Scientist: The target is pyridoxamine 5'-phosphate oxidase from Sharpea.

Target sequence: MEWMAAEVTNLEGLFEIFKVCDTLHLAINNGQYPYVVPLSYGVECVDDHIVLYFHGTSEGMKDELLKKNPHVTCSVDIVYEYNERPGENISCSYASAIGEGEVCRLDRQDYEYAMDLIQTHYGFEGLYYDEAMLESMIFYKIVLNNVSGRTHIKKPEEVML

Starting minibinder: MDKIIKEVIELAENAEELSLKEKAKALRLAVKAYKLVELHKVLFGDDEEDSEEFQKILELLEKIIELFREYQDEDRDGFNEDFMDFIFSDR

Predicted structure:
Amino acid sequence: MEWMAAEVTNLEGLFEIFKVCDTLHLAINNGQYPYVVPLSYGVECVDDHIVLYFHGTSEGMKDELLKKNPHVTCSVDIVYEYNERPGENISCSYASAIGEGEVCRLDRQDYEYAMDLIQTHYGFEGLYYDEAMLESMIFYKIVLNNVSGRTHIKKPEEVML
Amino acid sequence: MDKIIKEVIELAENAEELSLKEKAKALRLAVKAYKLVELHKVLFGDDEEDSEEFQKILELLEKIIELFREYQDEDRDGFNEDFMDFIFSDR
């Protein structure tokens, strides 16, 4: 059994976790029950902080709630490898991170920057956007604080090159 | 992780037979594989031998990513539609 569980508290490791995940889960204050929304995102590391970017529309519930209270919790996770060996316990490789921050709405001049980071996060580059579509959207960023991470991953075996 | 890397290699070997949607998914998978190797390098790449091994895998994945980006360049409208569908749908 070569699976290793660890807490990840250093910035470099945390940034790698955010870079590898696909879905940002944004927990927004809503009074009685939290409002949780899955989002596509972009990520960068600037001034020793992880910064997330995402979008929405002006008519969405997310935008209304964030106006009232911009403080959020963010989580990302990935599960990518399952133990399929006969006679061994069920296990999997995963990484996850949780952070906190205040959501800020971006000015229009920053929309392309945010969308480029989102595009890059999913492997694309050089794609273009309809101006009318961008104007219908609201882009946001979050500078994360109190970020913590966890991994449960297997040391890599030899890979054929 | 090894399973994902092997899948990416197989997709690259058969790239010309893939549909546009399959090529777009292959690009996303290749980038995910690259990022997983980067994560493992940060977590396990303490000595020089392990770091060199990770770097060789990263270089292979970079070439595969470049291959699929050439396909993106050949059909940018199709990839743009797939990207918009991916980003704004099914969340």

Colleague: All structures and binding outcomes here are computed rather than measured.

Scientist: The first variant has N80M and F83I, in binder helix 4. What do those residues touch?

Colleague: N80 contacts target L127 and hydrogen-bonds to Y128's backbone; F83 lies against target M115, Q119, F124 and L127. The pair is predicted to impair binding, so the start remains the working design. M80 loses the hydrogen bond and the smaller I83 keeps only F124 and L127. Either loss could matter.

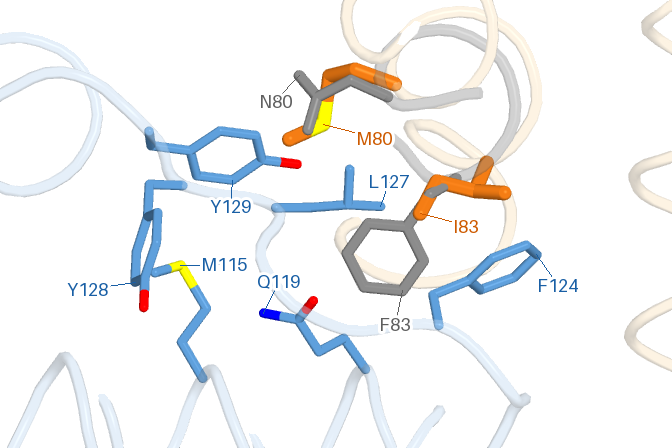
F83I and N80M near target M115, Q119, F124, L127 and Y128, with old side chains gray, new ones orange and target residues blue. Here and below, any dashes link polar atoms that lie close in one sampled model; the discussion ignores those that don't recur across predictions.

Scientist: What about N80S with K35N? In helix 2, K35 touches target V20 and bonds to the K19 and H121 backbones.

Colleague: This variant is predicted to stabilize the complex and becomes the working design. N35 keeps the bond to K19, and S80, unlike methionine, keeps the one to Y128. Small polar groups may suit these exposed backbone atoms, though neither mutation is isolated.

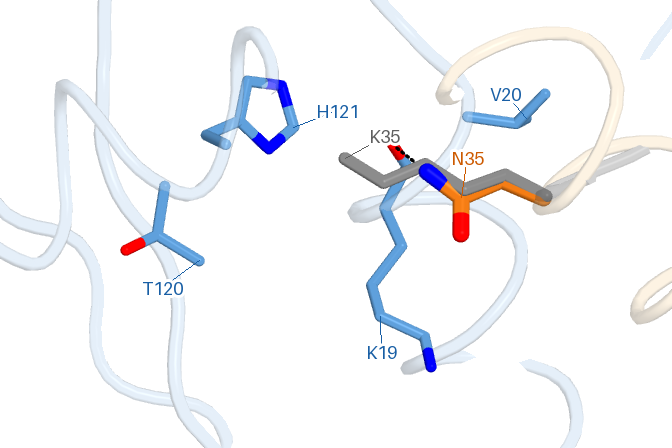
K35N beside target K19, V20 and H121.

Scientist: Next come A24V and M84F. A24, in helix 2, touches target F124; M84 touches target M115 and M133.

Colleague: Together they are predicted to impair binding and are dropped. V24 still meets F124, and F84 adds Y128 and Y129. The extra bulk may fit poorly, but the contacts don't establish that.

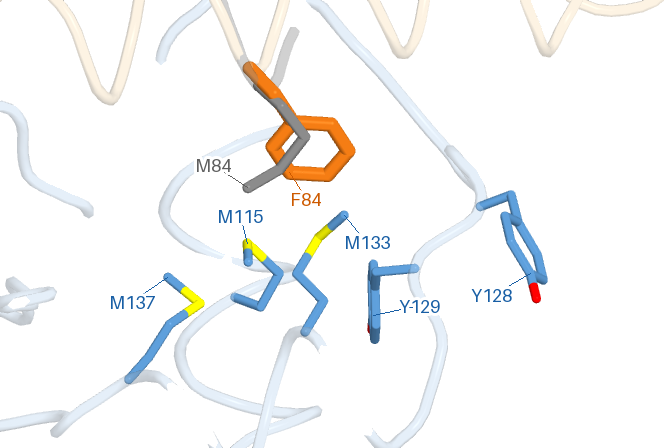
M84F among target M115, Y128, Y129 and M133.

Scientist: And F44A with R69K? F44 covers target I153 through P156, while R69, in helix 3, bonds to target G123's backbone and salt-bridges E125.

Colleague: Predicted binding barely changes, and the working design stays. A44 has no lasting contact, suggesting the ring is dispensable. K69 keeps the salt bridge, which may be enough there.

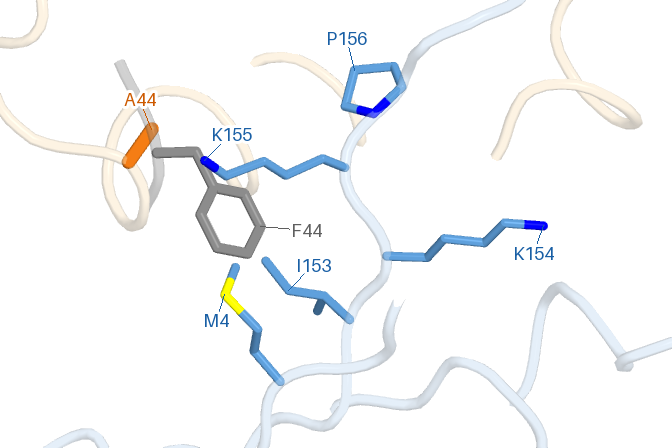
F44A beside target I153, K154, K155 and P156.

Scientist: E38 sits near the like-charged target E16, and V42 touches target E12. What do E38R and V42H do?

Colleague: They leave predicted binding about the same and aren't kept. H42 bonds to target N10. R38 pairs with E16 but sits near the positive K19, perhaps trading one repulsion for another.

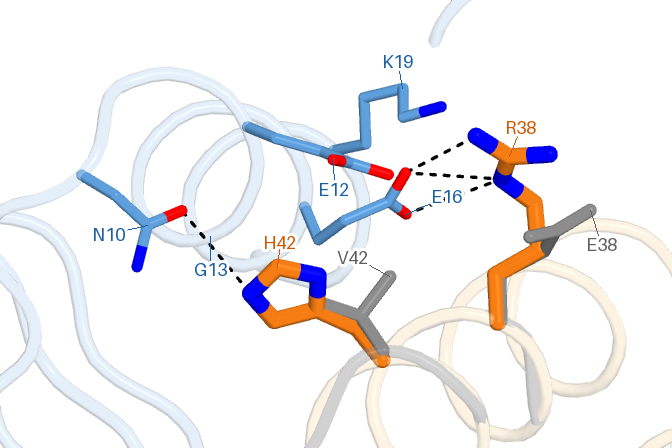
E38R and V42H near target N10, E12, E16 and K19.

Scientist: How about N35R with R76K? N35 contacts target K19 and V20; R76 bonds to the target backbone at E125 and G126.

Colleague: The complex is predicted to be about as stable, so neither is retained. R35 bonds to the T120 and H121 backbones instead of K19's, and K76 keeps the G126 bond. Both positions seem to accept alternative hydrogen-bond donors.

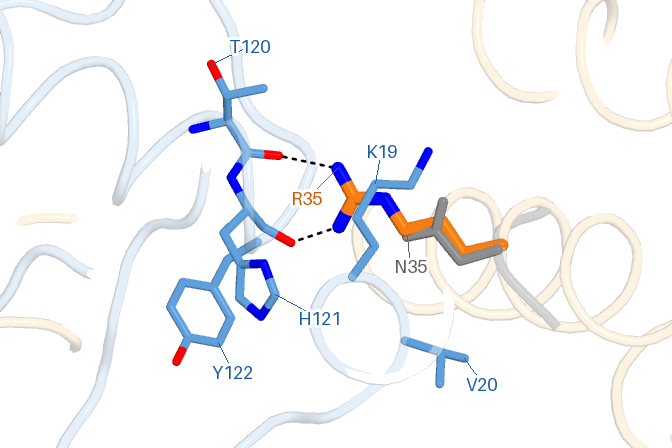
N35R near target K19, V20, T120 and H121.

Scientist: Now R69E and Q72M. R69 pairs with target E125, and Q72 bonds to that residue's backbone while touching F124 and L127.

Colleague: This pair is predicted to destabilize the complex severely and is discarded. E69 puts negative charge beside E125, M72 loses steady contact, and binder A24 and L27 come away from F124. Since lysine is tolerated at 69, charge reversal is a plausible cause, but losing Q72's bond could also contribute.

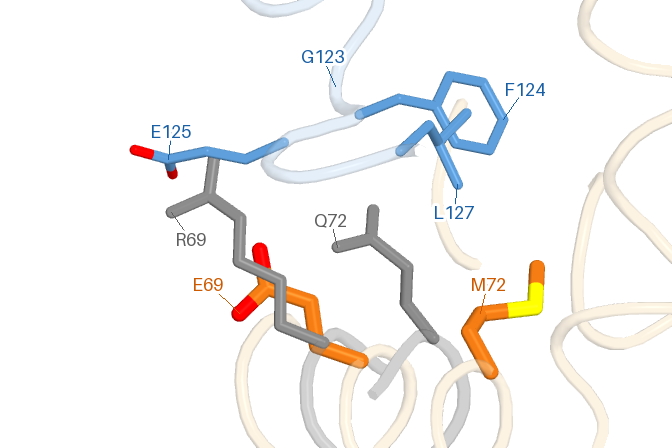
R69E and Q72M beside target G123, F124, E125 and L127.

Scientist: What of S51R and L60K in helix 3? S51 has no stable target contact, and L60 only grazes target L161.

Colleague: There is no clear predicted change, and the working design stands. R51 stays unengaged and K60 still brushes L161, so both are probably too peripheral to matter.

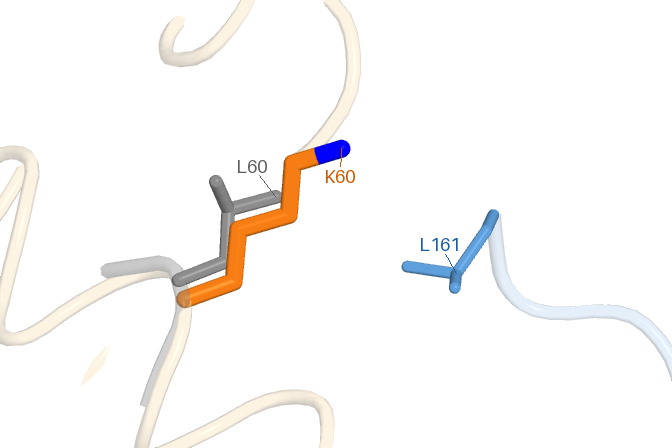
L60K near target L161.

Scientist: Then A24E and L36W? A24 meets target F124, and L36, in helix 2, rests against target V20 and Y80.

Colleague: They are predicted to impair binding greatly and are set aside. W36 also reaches I78, S93 and I153, but binder H40 loses its hydrogen bond to Y80. The large ring may crowd that area, and E24 places a charge against hydrophobic F124.

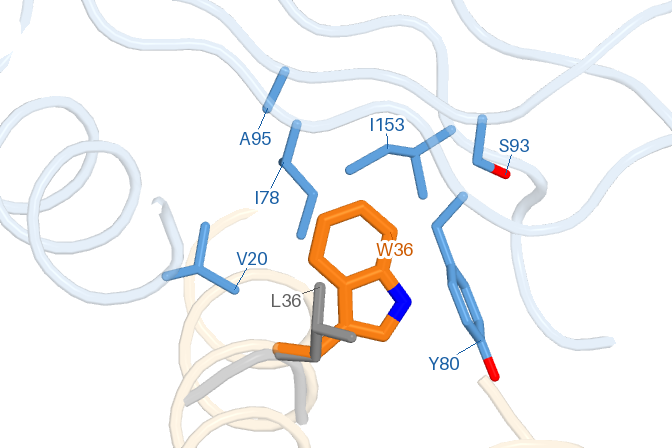
L36W among target V20, I78, Y80, S93 and I153.

Scientist: Consider M1A with I87F. The binder's M1 bonds through its backbone to target E81, and I87, in helix 4, touches target S40 and M115.

Colleague: The prediction is a less stable complex, so both are left behind. A1 preserves the backbone bond. F87 leaves S40 and adds H55, I118 and M137. An aromatic ring may be too large there, though the loss of methionine could contribute.

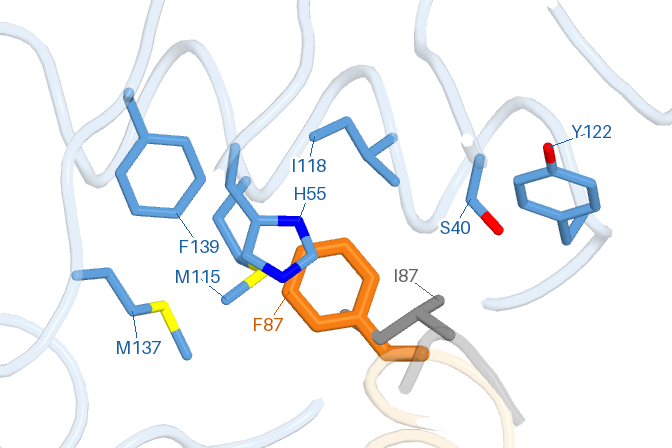
I87F near target S40, H55, M115, I118 and M137.

Scientist: What happens with R28D and L36I? R28, in helix 2, lies along target Y122 and F124; L36 contacts target V20 and Y80.

Colleague: Predicted binding is sharply impaired, and the working design is unchanged. I36 keeps leucine's partners, whereas D28 merely skims Y122. Aspartate is probably too short to cover the aromatic rings, although isoleucine's branching may also fit badly.

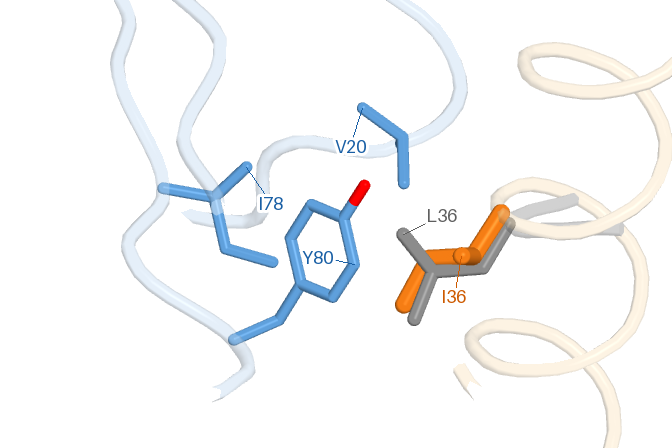
L36I beside target V20, I78 and Y80.

Scientist: Next are V31T and D90R. V31 touches target G123, while D90, in the binder's tail, has no persistent contact.

Colleague: These are predicted to improve binding, and both join the working design. T31 adds Y122. R90 bonds to target T23 and the backbones of D22 and L39, while binder R91 gives up its bonds to S40 and Y122. Removing an acid near D22 might help, but the credit can't be divided.

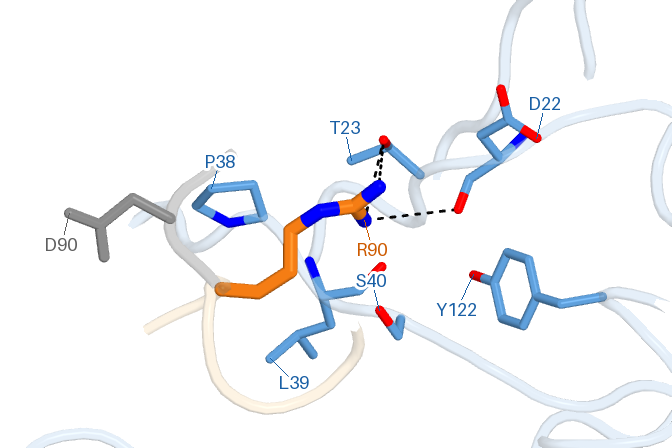
D90R near target D22, T23 and L39.

Scientist: And M1Q with L39E? M1 has its backbone bond to target E81; binder L39, in helix 2, touches target E16 and I153.

Colleague: A large predicted destabilization rules them out. Q1 loses steady contact. E39 bonds to target Y80, and binder H40 loses its own bond there. Placing an acid against E16 and hydrophobic V20 is likely costly, though Q1 may share the blame.

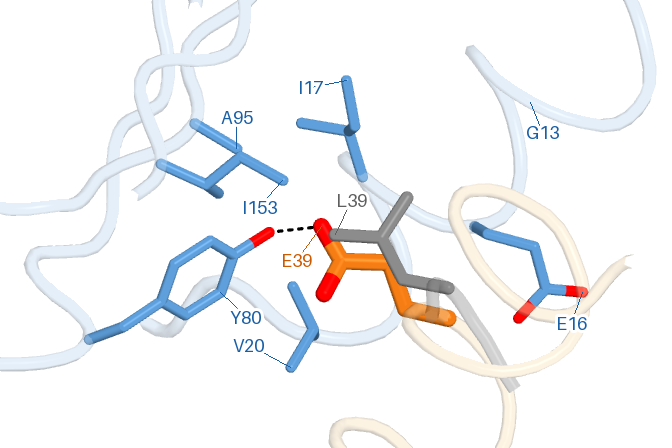
L39E among target E16, V20, Y80 and I153.

Scientist: What about K6R and R91H? K6, in helix 1, touches target M160, and R91 now only brushes target V37, P38 and K62.

Colleague: Binding is predicted to stay much the same, and neither carries forward. R6 loses M160, H91 settles against P38, and binder R90 loses its D22 bond. These contacts appear to matter little.

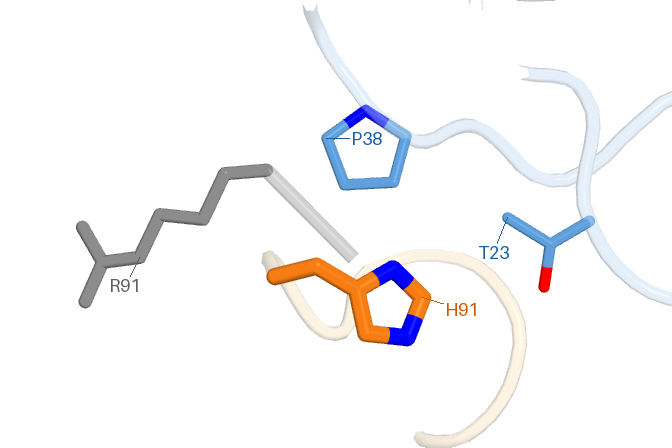
R91H near target T23 and P38, with the old binder laid onto the new pose.

Scientist: Suppose R91H comes with I87L instead, replacing the isoleucine against target S40 and M115?

Colleague: Predicted stability holds level, so the working design stays. H91 meets V37 and P38. L87 keeps M115 and exchanges S40 for H55, suggesting a similarly sized aliphatic side chain serves equally well.

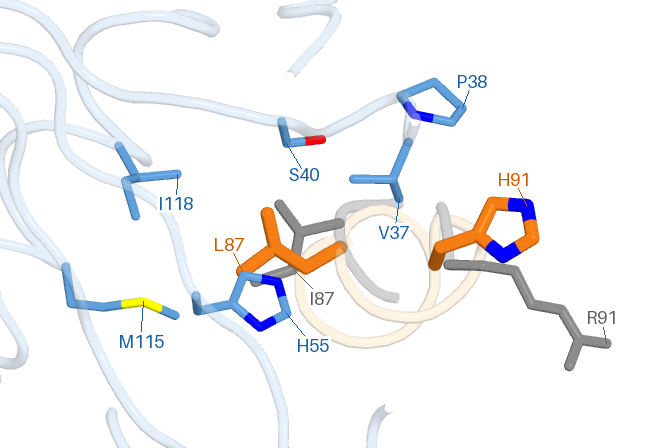
R91H and I87L near target V37, P38, S40, H55 and M115.

Scientist: And F44V with R90S? F44 touches target I153, K155 and P156, and R90 bonds to target D22, T23 and L39.

Colleague: The predicted effect is negligible, and they aren't adopted. V44 keeps only P156. S90 makes no steady contact, but binder R91 regains its bond to S40, possibly compensating. So R90's bonds don't appear essential.

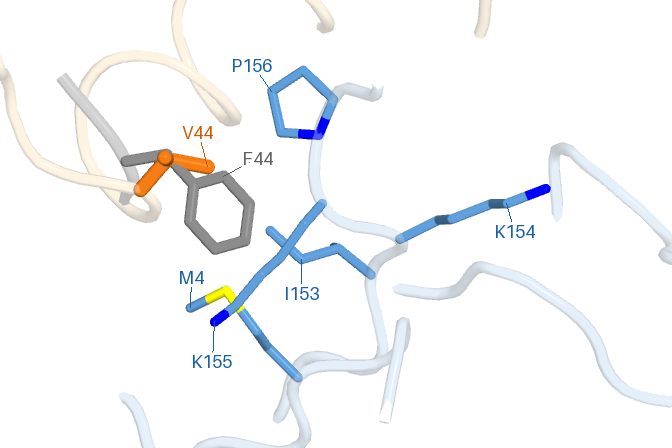
F44V beside target I153, K155 and P156.

Scientist: Which design is best overall?

Colleague: The one carrying V31T, K35N, N80S and D90R, which is predicted to improve binding over the start, with a confidently modelled interface.

Final sequence: MDKIIKEVIELAENAEELSLKEKAKALRLATKAYNLVELHKVLFGDDEEDSEEFQKILELLEKIIELFREYQDEDRDGFSEDFMDFIFSRR

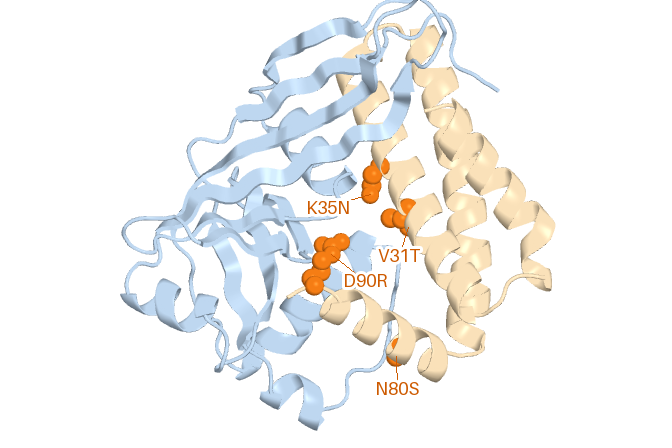
The final complex, with the target pale blue, the binder pale orange and side chains differing from the start as orange spheres.

Scientist: What does this target want from a binder?

Colleague: Since the mutations come in pairs, individual preferences are inferences. Along target Y122 to Y128, the predictions favor a small residue at binder position 24, a long side chain at 28, a positive charge at 69 and hydrogen-bonding groups at 72, 76 and 80. Around target M115, they favor phenylalanine at 83, methionine at 84 and isoleucine or leucine at 87. Near target E16, V20 and Y80, they favor leucines at 36 and 39, with H40 bonded to Y80. The best design also has threonine at 31, a polar residue at 35 and no acid at 90, while 44, 51, 60 and 91 look permissive.

The predictions disfavor acids at 24, 28, 39 and 69, each part of a sharply poorer variant, and added aromatic bulk at 36, 84 and 87, even when it reaches more of the target.